Engineer: The target is a bacterial 4'-phosphopantetheinyl transferase domain-containing protein, possibly just one domain of it.

Target sequence: MHSIGNDIVDLNLAKVESNWQRKGFLEKQFTKTEQEEIHTSEDPFFKVWLFWSMKEAAYKCYTQSVKKRFFAPKQFECSLLSWNQGVVVFKEIKFYTSSSFDVLYLHTIASEAQKEIKLFSSVLATEELNRAVKERLAALTGIAAEEIEKRKTEVGAPLFYHKKKRLTKACSLSHHGIYGAYLFCLQN

Starting minibinder, 63 residues: MEVEQGSESNLDEIAAALRRFAEEFPDSPAARELLRLLEKPPDSWTPGEYADHSRLLRELLDM

Structure prediction before any mutation:
Amino acid sequence: MHSIGNDIVDLNLAKVESNWQRKGFLEKQFTKTEQEEIHTSEDPFFKVWLFWSMKEAAYKCYTQSVKKRFFAPKQFECSLLSWNQGVVVFKEIKFYTSSSFDVLYLHTIASEAQKEIKLFSSVLATEELNRAVKERLAALTGIAAEEIEKRKTEVGAPLFYHKKKRLTKACSLSHHGIYGAYLFCLQN
Amino acid sequence: MEVEQGSESNLDEIAAALRRFAEEFPDSPAARELLRLLEKPPDSWTPGEYADHSRLLRELLDM
């Protein structure tokens, strides 16, 4: 089973929704090591949201198979391996992350799989997410997009089907502000 | 991880998609206000306008 997750951050919206510099904010949500990396970064605002998106993507990856909803961002401990690759550790489980960004958005994906798995992803308008996944699946499978249906697992994770046939092994949808993002791998 | 990126929308394409979505709700005050915001491109919005659009889009998505 390869659990996956993703988080999209609209950086312009993030600037107006959050005062990350207020007293207590960092201490409540980030480890001391993460706080030090934020404070010593050339762009502390971006580092805050990079670590946050890593924690969120890993949380979504974890909760694809776990019904519990909880808020424990400090327990999702981030380490960067490079400028855009990292690891999040939660309860001795490792989540491998990859981030893509520009001045407008930050998109982080997470997977438990260390070995290569083939993932399909895109960043686009929030309201077009379901249509875009169906169209991408149609191109990959040859099934008409109109015949593809979105369903949810018992824990609420999205999956896509054609009749009784499951097309996605795992799927994660995220949106923030004007941006949406999908991430999925094919069944089999 | 091997990730195959699909077509990514630029800001003009995202704004057009937002307009089309809002037009699906002609009787919604939230849709009318969102269409008003879209009279100028999102990269020219004030911080307040950016926050307003987020709230308005959420209202429409919950309908």
């Amino acid at each position: 089973m390869h659990s996956i997750g993703n988080d999209i951050v609209d950086l312009n919206l993030a600037k107006v929704e959050s005062n990350w510099q207020r007293k207590g904010f960092l201490e409540k949500q980030f480890t001391k090591t993460e706080q030090e990396e934020i404070h010593t970064s050339e762009d502390p605002f971006f580092k805050v949201w990079l670590f946050w998106s890593m924690k969120e993507a890993a949380y979504k990856c974890y909760t694809q198979s776990v019904k519990k909803r909880f808020f424990a961002p400090k327990q999702f401990e981030c380490s960067l391996l490079s400028w855009n690759q990292g690891v999040v550790v939660f309860k001795e489980i490792k989540f491998y992350t990859s981030s893509s960004f520009d001045v407008l958005y930050l998109h982080t994906i997470a997977s438990e799989a260390q070995k290569e798995i083939k993932l399909f992803s895109s960043v686009l308008a929030t309201e077009e997410l379901n249509r875009a996944v169906k169209e991408r699946l149609a191109a990959l499978t040859g099934i008409a997009a109109e015949e593809i249906e979105k369903r949810k697992t018992e824990v609420g994770a999205p999956l896509f089907y054609h009749k009784k046939k499951r097309l996605t092994k795992a799927c994660s949808l995220s949106h923030h502000g004007i941006y949406g993002a999908y991430l999925f791998c094919l069944q089999n | 991880m091997e990730v195959e990126q699909g077509s990514e929308s630029n800001l003009d394409e995202i704004a057009a998609a937002l307009r089309r979505f809002a037009e699906e709700f002609p009787d919604s005050p939230a849709a009318r206000e969102l269409l008003r915001l879209l009279e100028k491109p999102p990269d020219s919005w004030t911080p307040g306008e950016y926050a307003d659009h987020s709230r308005l889009l959420r209202e429409l998505l919950d309908m």

How does this design sit on the target?

Analyst: All structures and binding changes here are computed predictions, not laboratory measurements. The binder's first strand pairs with the target's backbone from I117 to S121, and binder E2 and E4 form salt bridges with target K118. Its first helix lays I14, A17, L18 and F21 across a target patch that includes A125, E127, E128 and I178. Its third helix reaches that patch too, and sets binder Y50 against target D10, N12 and L13.

Engineer: Taking that as the working design, what does V3L/Q5E do?

Analyst: It is predicted to be strongly deleterious. Binder V3 rests on target L119, while binder Q5 only grazes target S121, S122 and R136. The variant has no reliable placement, so its contacts are unknown, and neither mutation can be blamed alone.

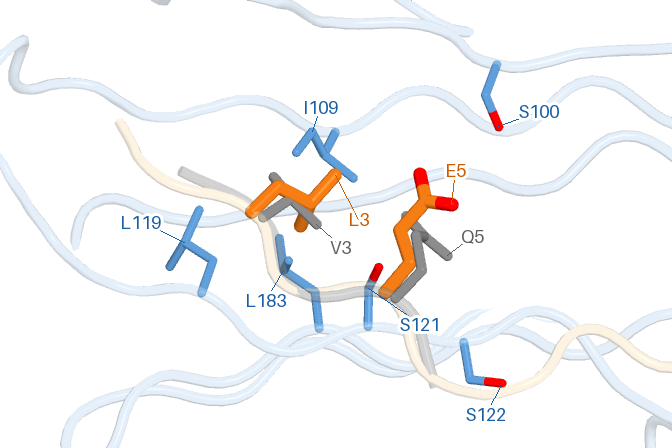
V3L/Q5E near target I109, L119, S121 and S122, with old side chains gray, new ones orange and target residues blue. The close-ups each come from a single predicted structure, whose polar contacts are dashed; the discussion ignores those that don't recur across predictions.

Engineer: What about A17R/L18Y in the first helix?

Analyst: This pair is expected to reduce affinity sharply. Binder A17 touches target E128, and binder L18 fits against target E127 and I178. No dependable pose emerges afterward. Both side chains grow, so crowding is plausible, but this trial does not separate their effects.

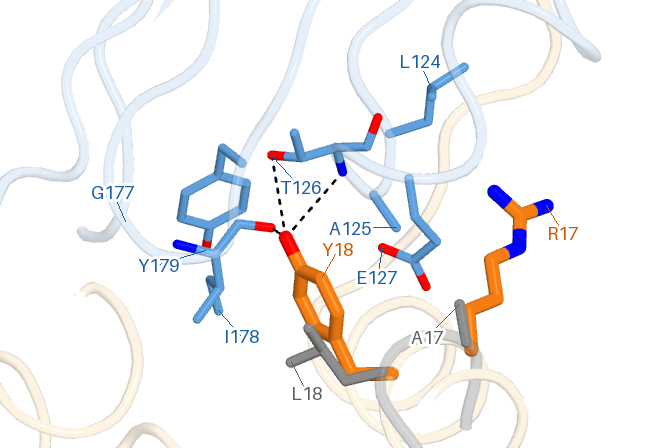
A17R/L18Y with target residues L124 to E127 and G177 to Y179.

Engineer: And H53F in the third helix?

Analyst: The prediction is deleterious. Binder H53 lies against target G177 and I178. Phenylalanine keeps a flat ring but is larger and lacks the polar nitrogens. Either difference could matter, since the variant's position on the target is uncertain.

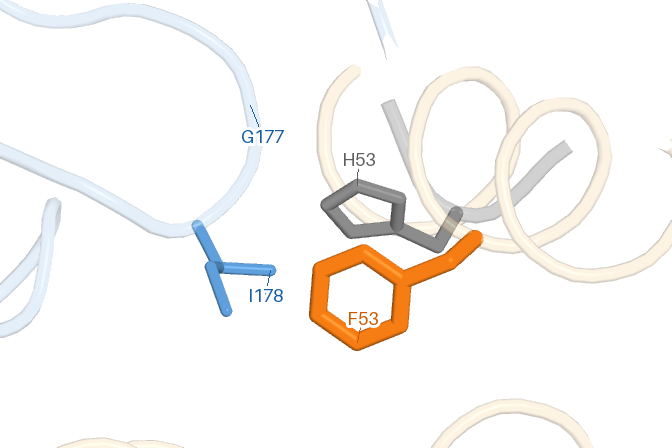
H53F beside target G177 and I178.

Engineer: How does H53Y compare with the working design?

Analyst: It is predicted to be highly deleterious. The histidine's contacts with target G177 and I178 again give way to an uncertain pose. Tyrosine offers a polar hydroxyl and still fails, which suggests that a large aromatic ring fits poorly here.

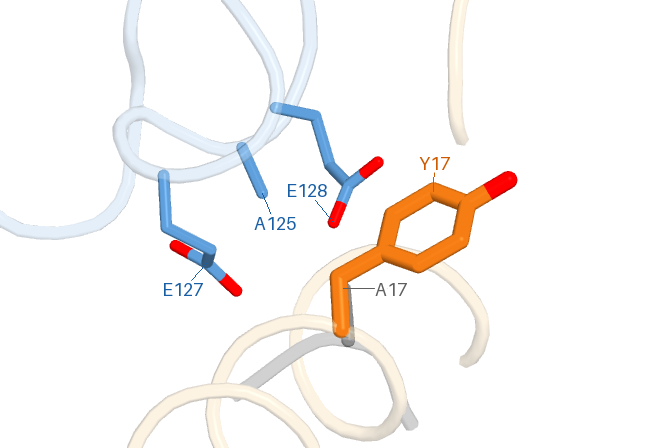
A17Y beside target A125, E127 and E128.

Engineer: And A17Y on its own?

Analyst: A large reduction in affinity is expected. Alanine meets target E128 with just a methyl group, whereas the tyrosine variant cannot be placed reliably. The likely reading is that binder position 17 has little room, which would also fit the result with arginine.

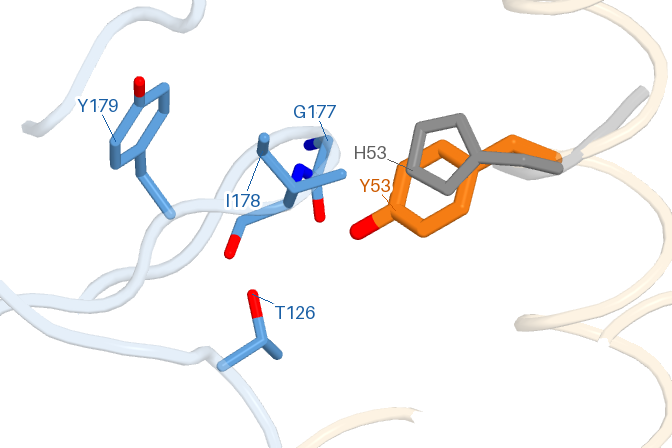
H53Y laid onto the earlier design's pose, near target T126, G177, I178 and Y179.

Engineer: What happens with F21H?

Analyst: It is expected to reduce affinity. Binder F21 leans on target E127, perhaps covering the nonpolar stem of that glutamate. A smaller, more polar histidine may do this less well, though there is no trustworthy pose to confirm it.

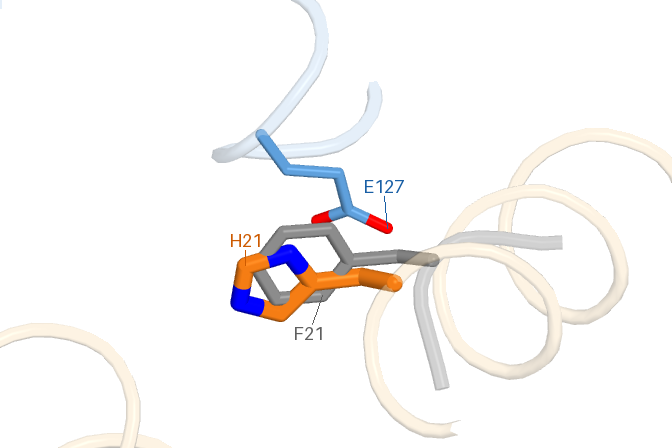
F21H next to target E127.

Engineer: Back on the strand, what about E4N?

Analyst: That is predicted to be strongly deleterious. Binder E4 forms salt bridges with target K118 and R136, touches target F120, and pairs with the backbone of target L119 and S121. Asparagine is shorter and uncharged, and its variant has no settled pose. Lost reach, lost charge or a weaker preference for strands could each contribute.

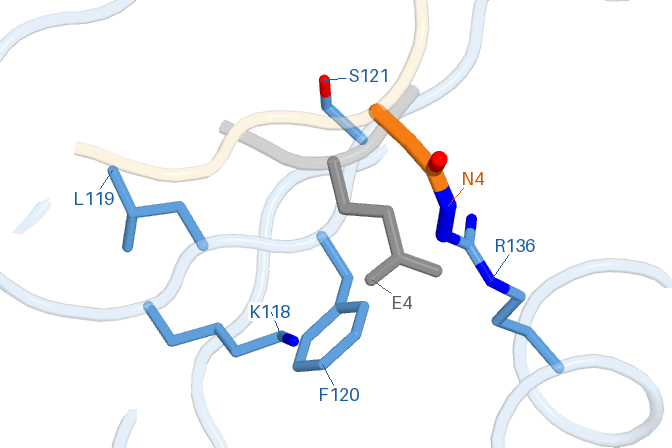
E4N among target K118, L119, F120, S121 and R136.

Engineer: How does L18M fare?

Analyst: It is expected to enhance affinity greatly, and it enters the working design. Methionine keeps the leucine's packing against target E127 and I178, though the backbone hydrogen bond to E127 goes. Binder P42 and Y50 now reach target I178, while binder H53 leaves target G177 and I178, and binder Y50 leaves target N12. A flexible, unbranched chain may let the binder settle better around I178, despite bringing binder R20 near the like charge of target R131.

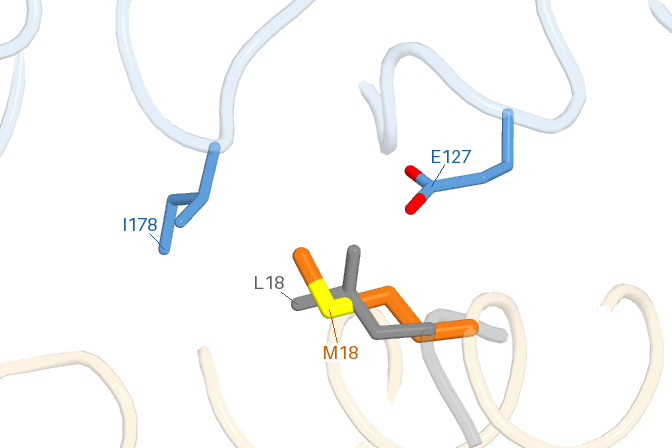
L18M with target E127 and I178.

Engineer: What does G6Y do in the loop after the strand?

Analyst: It is predicted to be deleterious. Tyrosine retains the glycine's backbone bond to target S121, adds bonds to target S122 and V123, and touches target R136. However, binder S7 and E8 lose their hydrogen bonds to target S122 and Y105, and binder E8 approaches the negative target E128. The loop's rearrangement may cost more than the new contacts return.

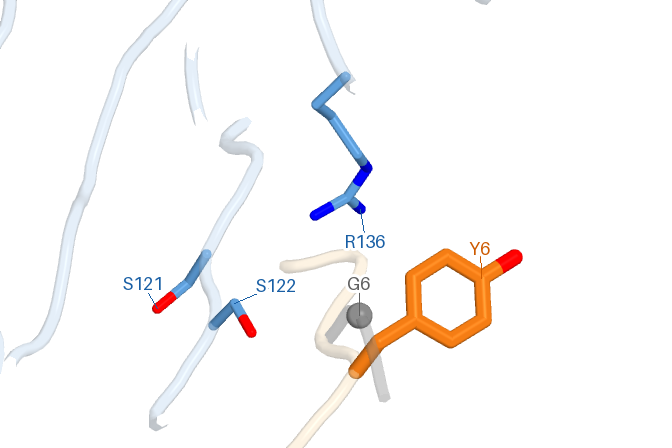
G6Y near target S121, S122 and R136.

Engineer: And Y50R?

Analyst: Reduced affinity is expected. Binder Y50 spans target L13 and I178, while arginine keeps only L13, and binder H53 returns to I178. An aromatic ring probably suits these two hydrophobic side chains better than a charged group does.

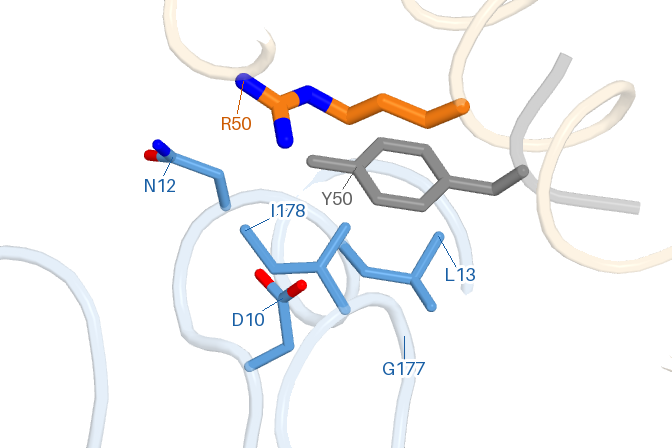
Y50R with target D10, N12, L13, G177 and I178.

Engineer: What is the outcome for S9P?

Analyst: The mutation is predicted to be beneficial and is carried forward with L18M. Serine bonds through its backbone to target V123 and touches target L124. Proline, which has no amide hydrogen to donate, instead sits against target Y105 and V123. Binder S7 and E8 also lose hydrogen bonds, so the gain may come from nonpolar packing and a stiffer loop.

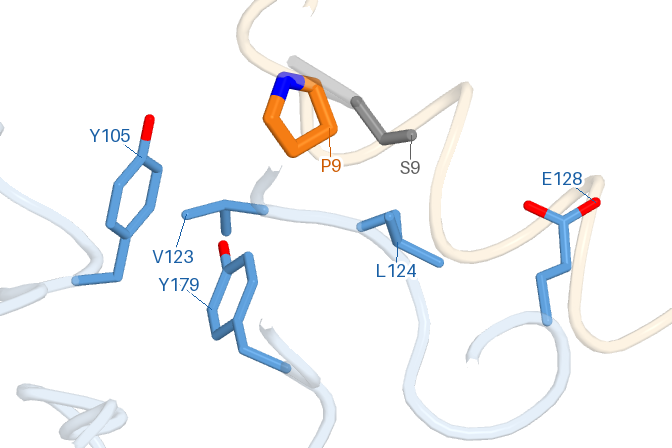
S9P near target Y105, V123 and L124.

Engineer: What about R58Q?

Analyst: It is predicted to be neutral, so the working design keeps R58. Neither arginine nor glutamine holds a consistent contact with the target in this comparison, which fits the lack of change.

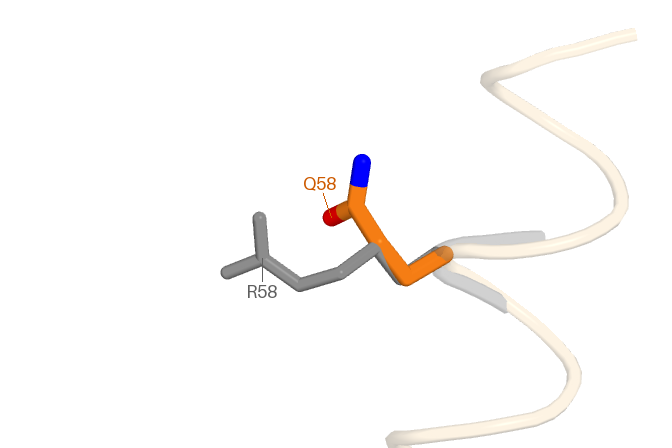
R58Q, with no target residue close enough to be drawn.

Engineer: How does E8P/H53I do?

Analyst: Together they are expected to enhance affinity by a large margin, and both join the working design. Binder E8 only brushes target Y105, whereas proline nestles against it. Binder H53, by now hydrogen bonded to target E127, becomes an isoleucine that just skims target I178. Binder Y50 gains a hydrogen bond to target D10, and binder M18 trades packing on target E127 for a backbone bond to it. Loop stiffening and a better seated helix are both plausible, but neither mutation is isolated.

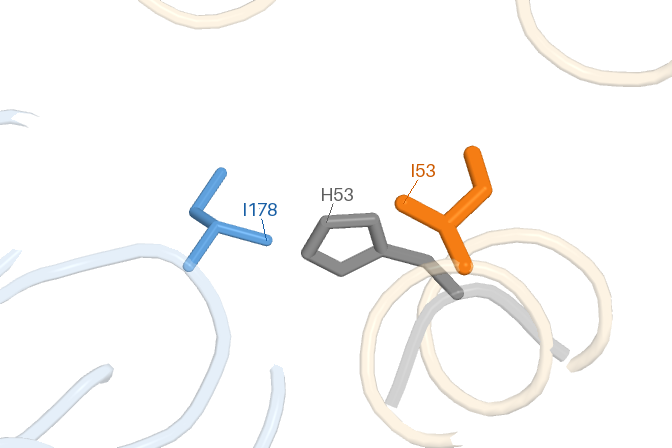
H53I beside target I178, with the old binder laid onto the new pose.

Engineer: What does E2I change?

Analyst: Affinity is expected to stay about the same, and E2 remains. Isoleucine gives up the salt bridge to target K118 but still lies against it and preserves the backbone pairing with target I117 and L119. That pairing seems to matter more than the charge.

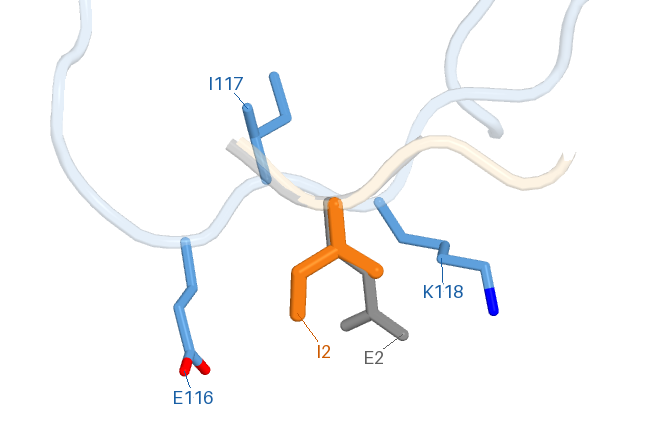
E2I alongside target E116, I117 and K118.

Engineer: And E4F?

Analyst: The prediction is neutral, so E4 stays. Its salt bridges to target K118 and R136 vanish, as does the one from binder E2 to K118. Phenylalanine keeps the backbone bonds and covers target K118 and F120. Packing may therefore substitute for charge, with asparagine supplying too little of either, although E4N was made in an earlier design.

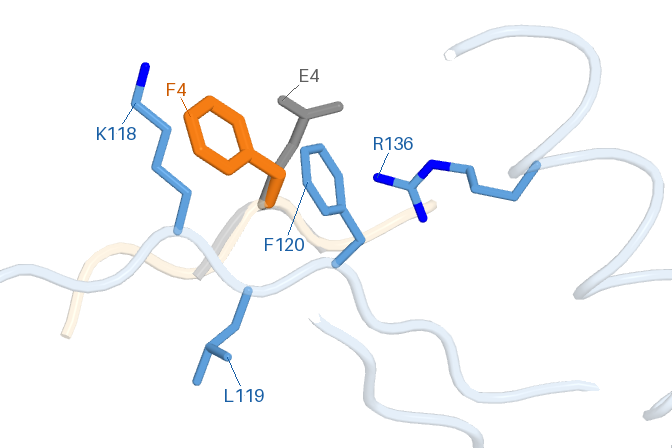
E4F among target K118, L119, F120 and R136.

Engineer: What happens with L11R/M18R?

Analyst: This pair is predicted to be severely deleterious. Binder L11 contacts target L104, and binder M18 contacts target I178. With both arginines, no convincing pose remains. Placing charges against hydrophobic residues is a likely cause, but either mutation could be responsible.

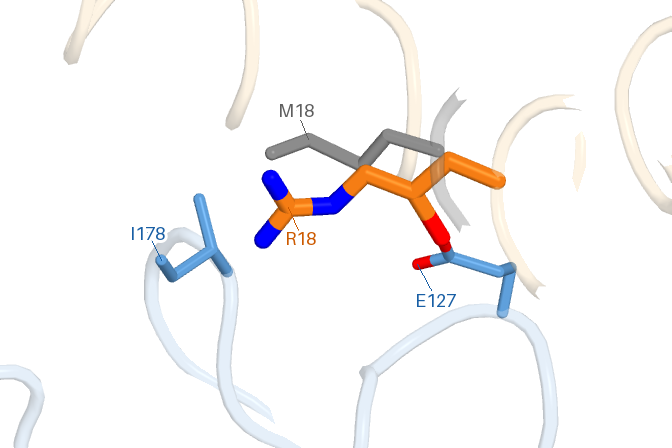
M18R near target E127 and I178.

Engineer: What about M1I?

Analyst: No real change in affinity is expected, and M1 is retained. Methionine touches target I109 and L119, while the shorter isoleucine reaches only L119. This position's contact with I109 appears dispensable.

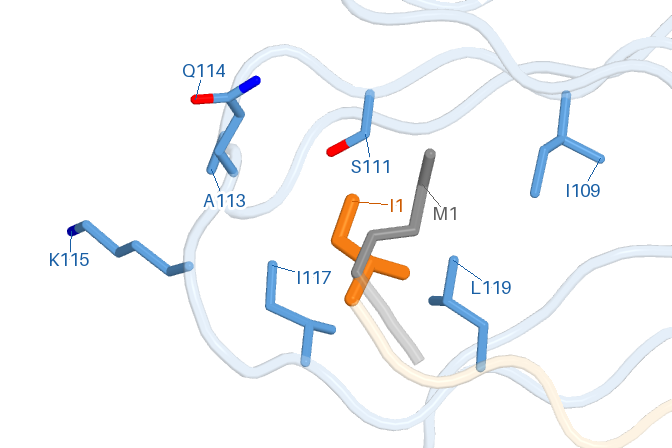
M1I near target I109, S111, I117 and L119.

Engineer: Which design comes out best overall?

Analyst: The one carrying E8P/S9P/L18M/H53I, which is predicted to bind far better than the start, with a confidently modelled interface.

Its sequence: MEVEQGSPPNLDEIAAAMRRFAEEFPDSPAARELLRLLEKPPDSWTPGEYADISRLLRELLDM

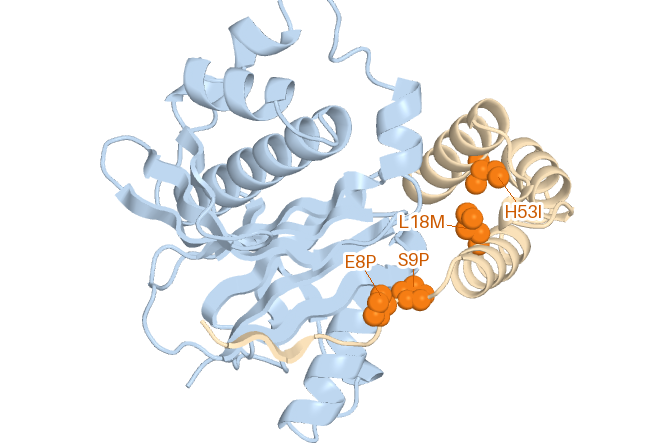
The whole final complex, with the target pale blue, the binder pale orange and the side chains of E8P/S9P/L18M/H53I as orange spheres.

Engineer: So what does this target want from a binder?

Analyst: The predictions favor a binder strand paired with target I117 to S121. Binder position 1 accepts methionine or isoleucine, position 2 glutamate or isoleucine, and position 4 glutamate or phenylalanine, so the salt bridges there look replaceable. In the following loop, they favor binder G6 and P9, along with P8 against target Y105, a proline supported only in combination with I53.

The helices appear to carry the rest of the interface around target E127 and I178. The favored binder side chains are a small A17, a flexible, hydrophobic M18, an aromatic F21, and an aromatic Y50 spanning target L13 and I178. Binder L11, I14, L57 and L61 add nonpolar contacts, though their individual worth is untested.

On the binder, the predictions argue against asparagine at 4, tyrosine at 6 or 17, histidine at 21, arginine at 50, and phenylalanine or tyrosine at 53. V3L/Q5E, A17R/L18Y and L11R/M18R are disfavored as pairs. Around target I178, they favor moderately sized nonpolar side chains over added bulk or charge.